Scientist: The target is universal stress protein UspA from Halobacteriales: MDIETVLVPVDGSPQSAQAVRVAAAVAERYGATVHALYVLERDRAEDAEQMMVAASSIVGDVPLCHSSAYGFTTATLSQHPGSTVLDASEDASADFIVVPRERPSDLLGKAAGYVLQYAQQPVLSV

The starting minibinder is: SERTLLAEDEDGVKVYVEEIDDMPNVSYIIFEDKDGNEDPLPKAKASPEDSKRFALIVLEVLKAQQ

Co-folded model of the target and the binder:
């Protein structure tokens, strides 16, 4: 198994911070880059910057790339946050996905189940 | 589906590989504590040929986080 890029969605929760720690450990073992996907409520760019600083502190010397996804007020719209993670994984050419464990109140919500079911890559839900 | 026990650590945590009949390219990796609870332990999936190595790496990584 040859892994170059580990995608980790981050929503500011303790579970997503733990997911970043695990992604960094996996990436270090494989000589890979961590790609942090910041999942944000609409138009919160300064929140992304805070998340980027926190993620950089966690991953240390492991290479880190960033991207953001916005607009998850979707009770009346059908876009699943797991679909957003999968789209980002294709855009980043990610070989591995670390996704935070499901919590009903988080922006990532039920992404873990969706990613576990539909991703083509190896997946770890923590 | 069928679960195969791969490993058990000194704390009683068991690691299984689960195969799904309709999905021959996918193996699920299930962690259970000594009491049979899967929560809050991680879940994972990988290809069948990678699953044992991946399960052991995950176990190693998680123990290092303690």
């Amino acid at each position: 198994m040859d892994i170059e890029t580990v995608l980790v969605p981050v929503d500011g929760s303790p579970q997503s911070a733990q997911a970043v720690r695990v992604a960094a450990a996996v990436a270090e073992r494989y000589g890979a880059t961590v790609h942090a996907l910041y999942v944000l409520e609409r138009d919160r760019a300064e929140d992304a910057e805070q998340m980027m600083v926190a993620a950089s502190s966690i991953v240390g010397d492991v290479p880190l790339c960033h991207s953001s996804a916005y607009g998850f007020t979707t009770a009346t719209l059908s876009q699943h946050p797991g679909s957003t993670v999968l789209d980002a994984s294709e855009d980043a050419s990610a070989d591995f996905i670390v996704v935070p464990r499901e919590r009903p109140s988080d922006l990532l919500g039920k992404a873990a189940g969706y990613v576990l079911q539909y991703a083509q890559q190896p997946v770890l839900s923590v | 589906s069928e679960r195969t026990l791969l490993a058990e650590d000194e704390d009683g945590v068991k690691v299984y590989v689960e195969e799904i009949d309709d999905m021959p390219n996918v193996s699920y990796i299930i962690f259970e504590d000594k009491d049979g609870n899967e929560d809050p332990l991680p879940k994972a999936k990988a290809s069948p040929e990678d699953s044992k190595r991946f399960a052991l790496i995950v176990l190693e990584v998680l123990k290092a986080q303690q």

Colleague: All the structures and binding effects we discuss are computed, not measured.

Scientist: What does F54->Y do? In the binder's helix, F54 rests against target F96 and V123.

Colleague: It is predicted to weaken binding, so F54 stays. Tyrosine touches target M1, F96 and P122, and its added hydroxyl probably suits that nonpolar patch poorly.

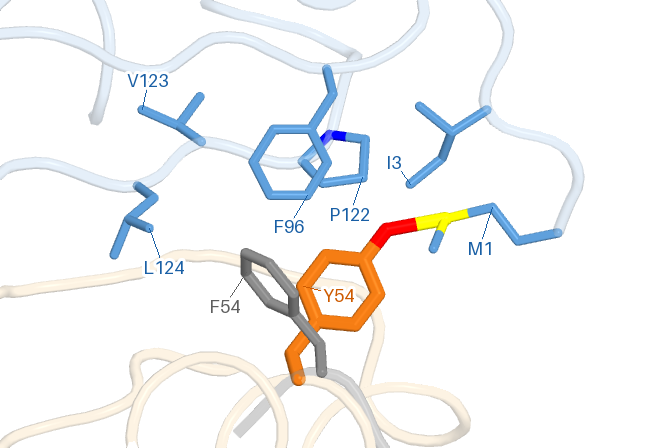
F54->Y, with the old side chain gray, the new orange, and target residues including M1, F96 and P122 blue. In every panel, a dashed line is a polar contact in that particular model; the description keeps to bonds found in a majority of the models.

Scientist: And Y28->F + V58->D? Strand residue Y28 hydrogen-bonds to the target's L116 backbone, while helix residue V58 touches target L124.

Colleague: This mutant is expected to be a far weaker binder and is dropped. No reliable pose emerges. Losing a hydrogen bond or burying a charge could each be responsible.

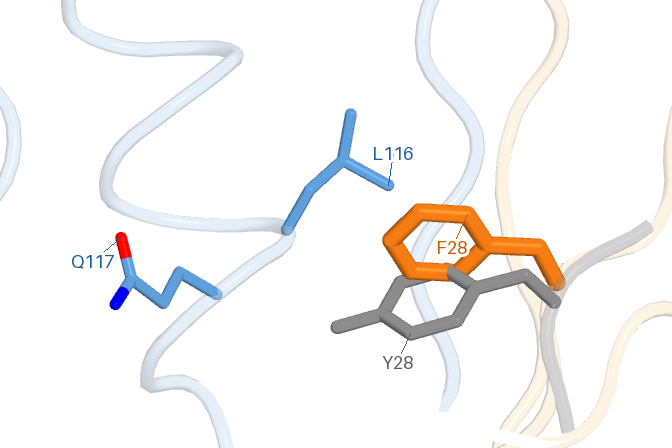
Y28->F overlaid on the earlier pose, near target L116 and Q117.

Scientist: What about E19->R, at a strand position without steady target contact?

Colleague: Predicted binding is about the same, and E19 stays. Arginine finds no lasting partner either, which may explain why reversing the charge matters little.

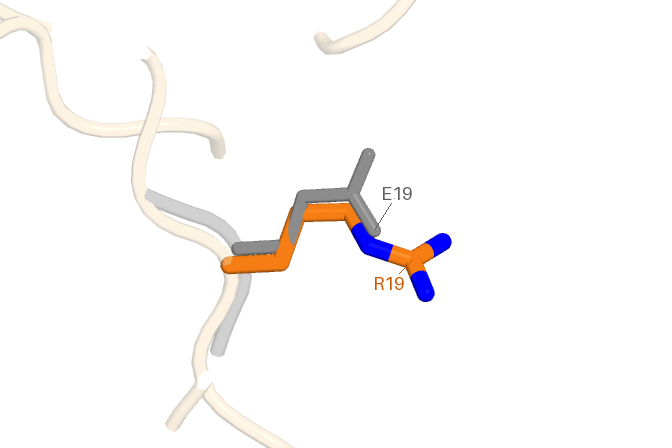
E19->R, with no target residue close enough to draw.

Scientist: Helix residue D50 grazes target M1. How does D50->N fare?

Colleague: The complex is predicted to be about as stable, so D50 remains. Asparagine sits more closely against M1, apparently to little effect.

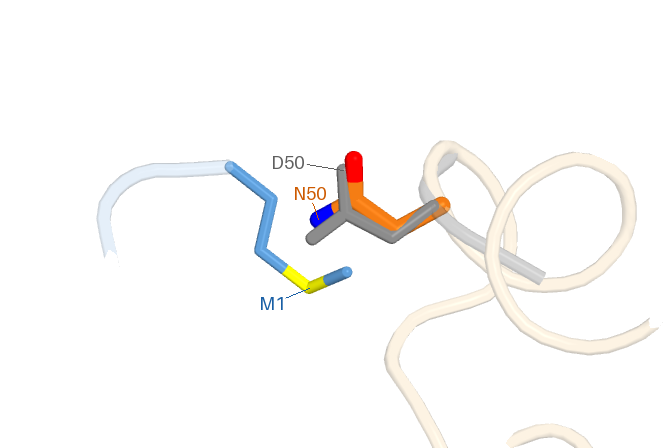
D50->N beside target M1.

Scientist: Take I57->N + L62->Y in the helix. I57 touches target Y30, and L62 just brushes target V22.

Colleague: The pair is predicted to stabilize the complex and becomes the best design so far. N57 hydrogen-bonds to target Y30, Y62 reaches target V126, and binder Q65 gains contact with target V22 and A25. The added packing may help, but this mutant cannot separate the replacements.

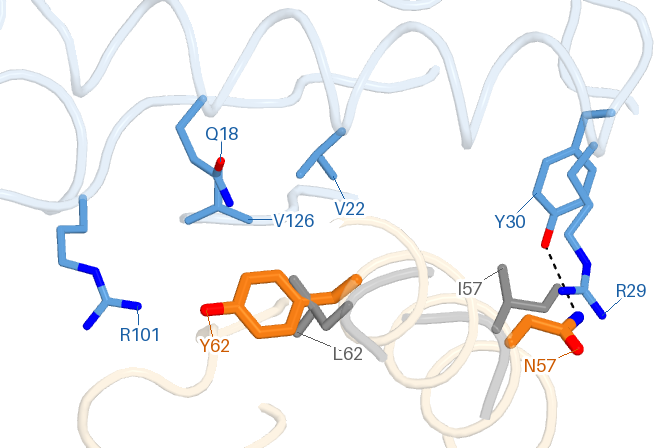
I57->N + L62->Y among target residues including V22, Y30 and V126.

Scientist: What of P40->W + K43->L + A44->F, along one strand? The backbones of P40 and K43 hydrogen-bond to target R101 and S125 respectively, and A44 touches target L124.

Colleague: They are predicted to strengthen binding, and all are carried forward. W40 keeps the R101 bond, L43 meets target F96 and L124, and F44 lies against target L116. Backbone pairing now joins binder P42 to target S125 and F44 to target V123, though binder D39 loses its salt bridge to R101. The strand seems to shift and cover more hydrophobic surface, with no single replacement clearly responsible.

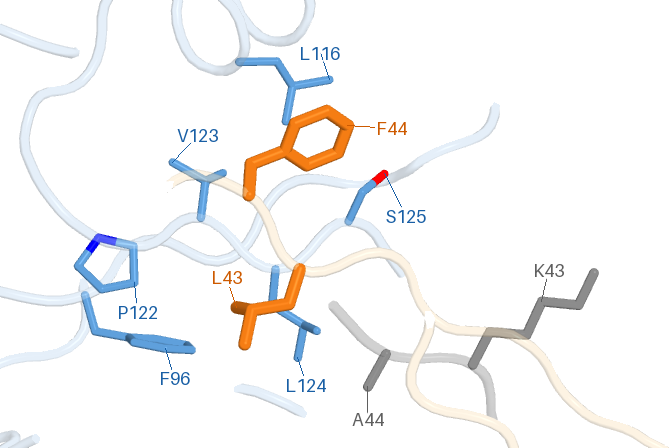
K43->L + A44->F near target F96, L116 and L124, with the old binder overlaid on the new pose.

Scientist: Does N25->G matter? That binder loop residue has no stable contact with the target.

Colleague: Expected binding hardly changes, so N25 is retained. Glycine likewise makes no steady contact.

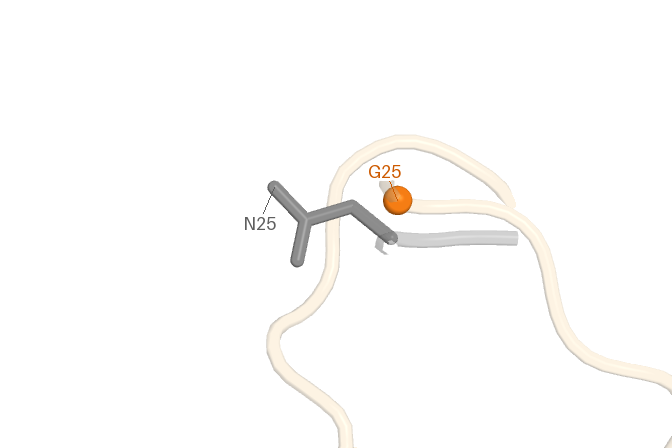
N25->G, with no target residue within drawing range.

Scientist: What happens with N57->I? N57 lies against target Y30 and hydrogen-bonds to both it and target R29.

Colleague: Restoring isoleucine is predicted to stabilize the complex greatly, making this the best design so far. I57 nestles against A25, V26 and R29 on the target's helix. Binder D39 regains its salt bridge to target R101, while W40 loses its bond there. Nonpolar packing apparently outweighs asparagine's hydrogen bonds, which suggests L62->Y drove the gain of the earlier pair.

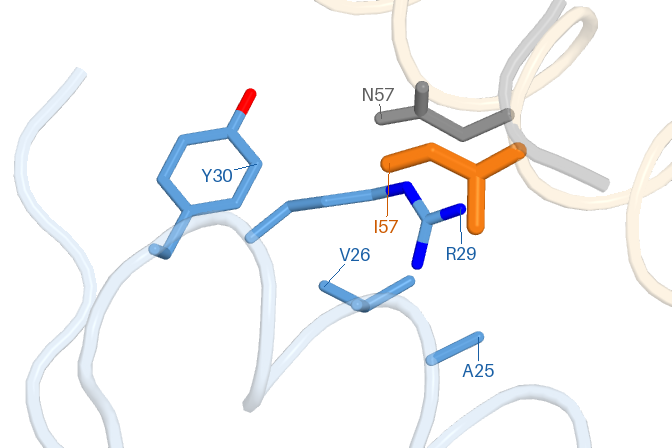
N57->I near target A25, V26, R29 and Y30, with the old binder overlaid on the new pose.

Scientist: Consider L41->Q + K45->T + F54->W. L41 touches target V126, loop residue K45 hydrogen-bonds to the target backbone at Q117 and A119, and F54 contacts target I3, V26, Y30 and F96.

Colleague: A much weaker binder is expected, so none is kept. The pose is uncertain, leaving lost contacts or crowding by tryptophan as guesses.

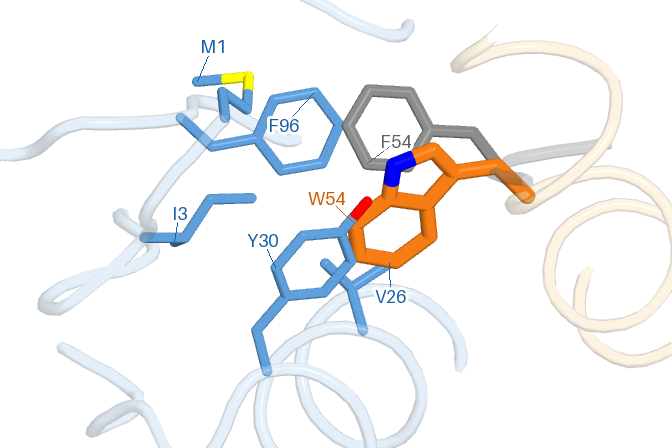
F54->W overlaid on the earlier pose, near target I3, V26, Y30 and F96.

Scientist: And L43->Y + R53->W + F54->W? L43 touches target L124, helix residue R53 leans on target Y30, and F54 occupies that same patch.

Colleague: These are predicted to destabilize the complex severely and are discarded. Y43 only skims the target. Both tryptophans contact Y30, with W54 also reaching target M1, F96 and P122, and binder D50 loses a hydrogen bond to M1's backbone. The rings may collectively be too bulky.

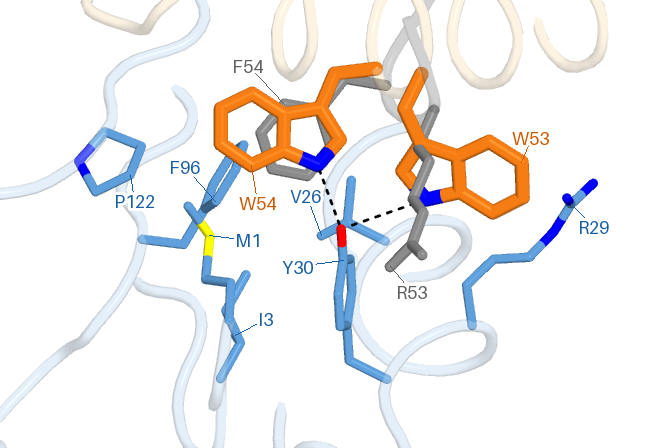
R53->W + F54->W near target M1, Y30, F96 and P122.

Scientist: Loop residue A46 lightly brushes target P122. What does A46->L do?

Colleague: It is predicted to weaken binding, so alanine stays. Leucine reaches target M1, F96 and P122, but binder D50 loses its M1 bond and binder K45 its packing against target A119. Extra bulk here probably displaces neighbouring contacts.

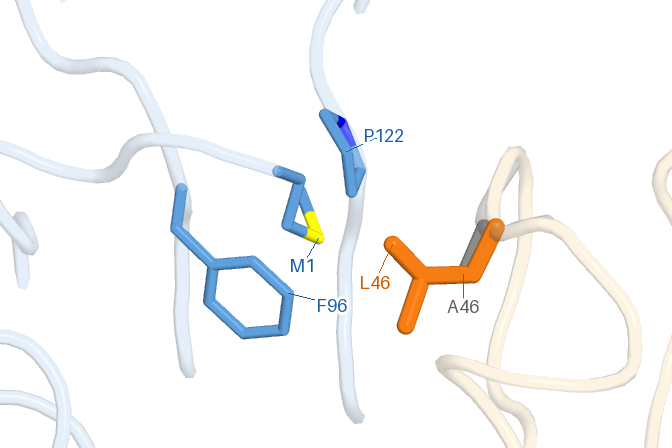
A46->L beside target M1, F96 and P122.

Scientist: How about L43->I + D50->L + I57->T? L43 touches target L124, D50 bonds to target M1, and I57 rests on the target's helix.

Colleague: This mutant is expected to bind far more weakly and is set aside. I43 contacts target L116 and pairs with S125's backbone, L50 touches target M1 and P122 without the hydrogen bond, and T57 engages only target R29. Reduced helix packing may contribute, as may loss of binder D39's salt bridge.

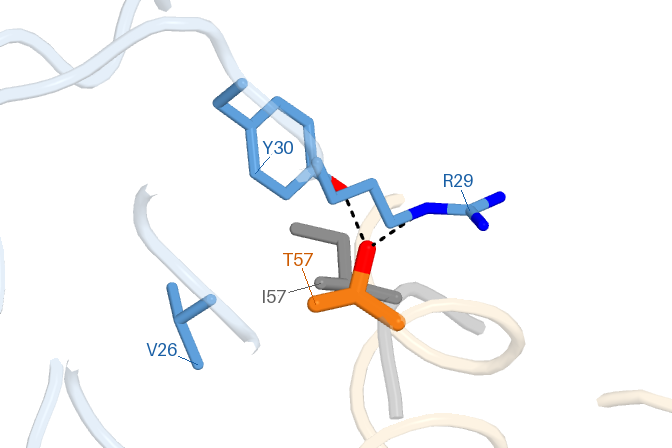
I57->T near target V26, R29 and Y30, with the old binder overlaid on the new pose.

Scientist: What about L43->G + I57->S + V58->A? L43 and I57 sit as before, and V58 touches target V22.

Colleague: They are predicted to weaken binding sharply, and none carries forward. There is no dependable pose, but trimming these hydrophobic side chains plausibly removes much of the buried surface.

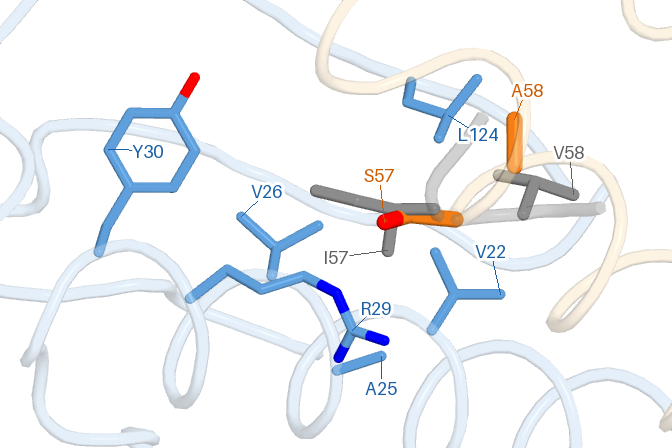
I57->S + V58->A overlaid on the earlier pose, near target V22, A25, V26 and R29.

Scientist: And D21->E + F54->L? Loop residue D21 lacks steady target contact, while F54 meets target I3, V26, Y30 and F96.

Colleague: Predicted stability is roughly unchanged, so the best design so far stands. E21 finds no partner, L54 retains V26 and F96, and binder L43 picks up F96. A smaller hydrophobic residue seems acceptable at 54.

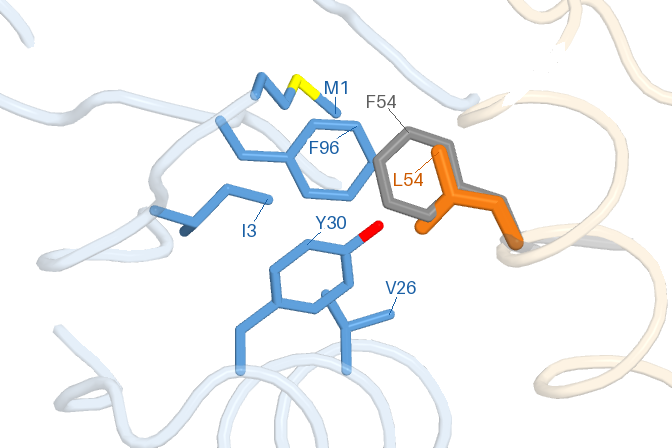
F54->L among target M1, I3, V26, Y30 and F96.

Scientist: How does A46->W + Q65->Y fare? A46 grazes target P122, and helix residue Q65 hydrogen-bonds to target Q18.

Colleague: The pair is predicted to destabilize the complex greatly and is dropped. W46 contacts target I3, F96 and P122, while Y65 lies against target Q18 and R21 without the hydrogen bond. Binder D50 again loses its M1 bond, consistent with crowding at 46, though either replacement could contribute.

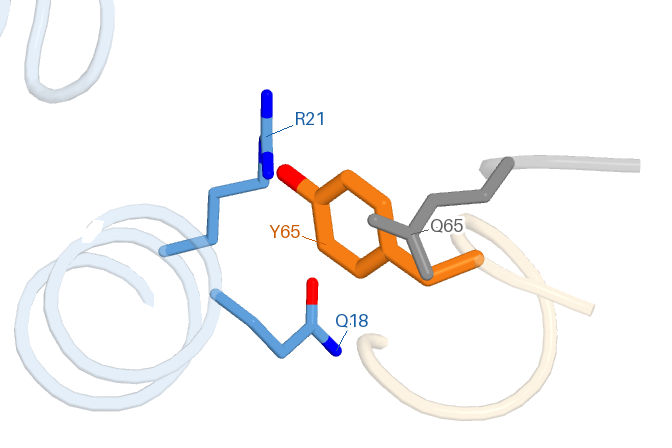
Q65->Y beside target Q18 and R21.

Scientist: What of F44->V + R53->I? F44 touches target L116 and pairs with target V123's backbone, and R53 contacts target Y30.

Colleague: An about equally strong binder is expected, and neither is adopted. Those contacts all persist, and V44 also nestles against V123, so the aromatic ring appears dispensable.

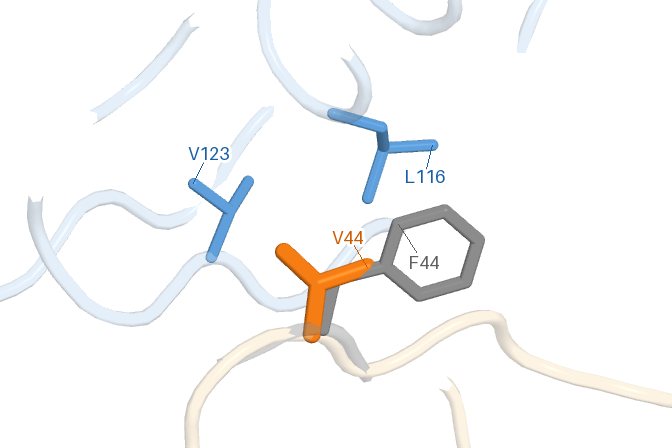
F44->V beside target L116 and V123.

Scientist: And I57->Q, where isoleucine meets target A25, V26 and R29?

Colleague: It is predicted to weaken binding greatly, so I57 stays. Glutamine makes a backbone hydrogen bond to R29 and touches target Y30, but leaves A25 and V26, and binder D39's salt bridge disappears. As with asparagine, a polar amide seems a poor substitute for hydrophobic packing.

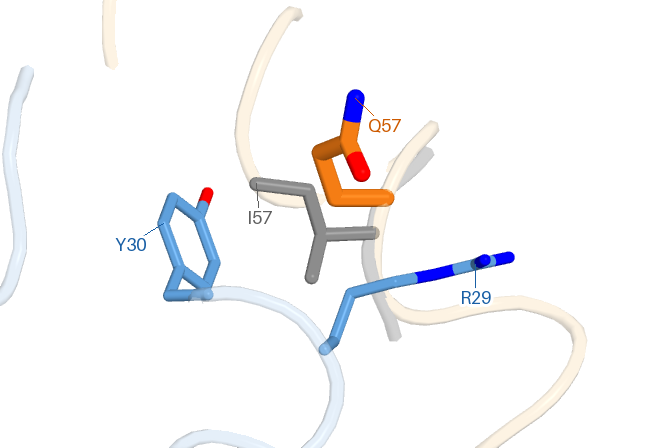
I57->Q near target R29 and Y30, with the old binder overlaid on the new pose.

Scientist: Which design is best overall?

Colleague: The one carrying P40->W + K43->L + A44->F + L62->Y, expected to be a far stronger binder than the start: SERTLLAEDEDGVKVYVEEIDDMPNVSYIIFEDKDGNEDWLPLFKASPEDSKRFALIVLEVYKAQQ

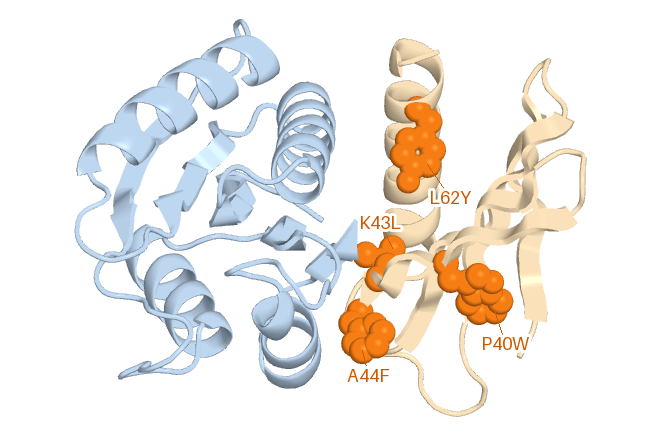
The final complex, with the target pale blue, the binder pale orange and side chains that differ from the start as orange spheres.

Scientist: So what does this target want from a binder?

Colleague: The predictions favor a strand whose backbone at 42 and 44 pairs with target S125 and V123, with hydrophobic side chains at 41, 43 and 44 covering target V126, L124 and L116. On the binder's helix, they favor isoleucine at 57 most clearly, phenylalanine or leucine at 54, and nonpolar V58 and V61 against target V22. Polar links surround this core: binder D39 to target R101, K45 to the target's Q117 and A119 backbone, D50 to target M1, and Q65 to target Q18.

They argue against polar residues at binder position 57, tyrosine at 54 and bulk at 46. Tryptophan at 54, charge at 58 and shrinking the hydrophobic core also look unfavorable, though that evidence comes only from combined replacements.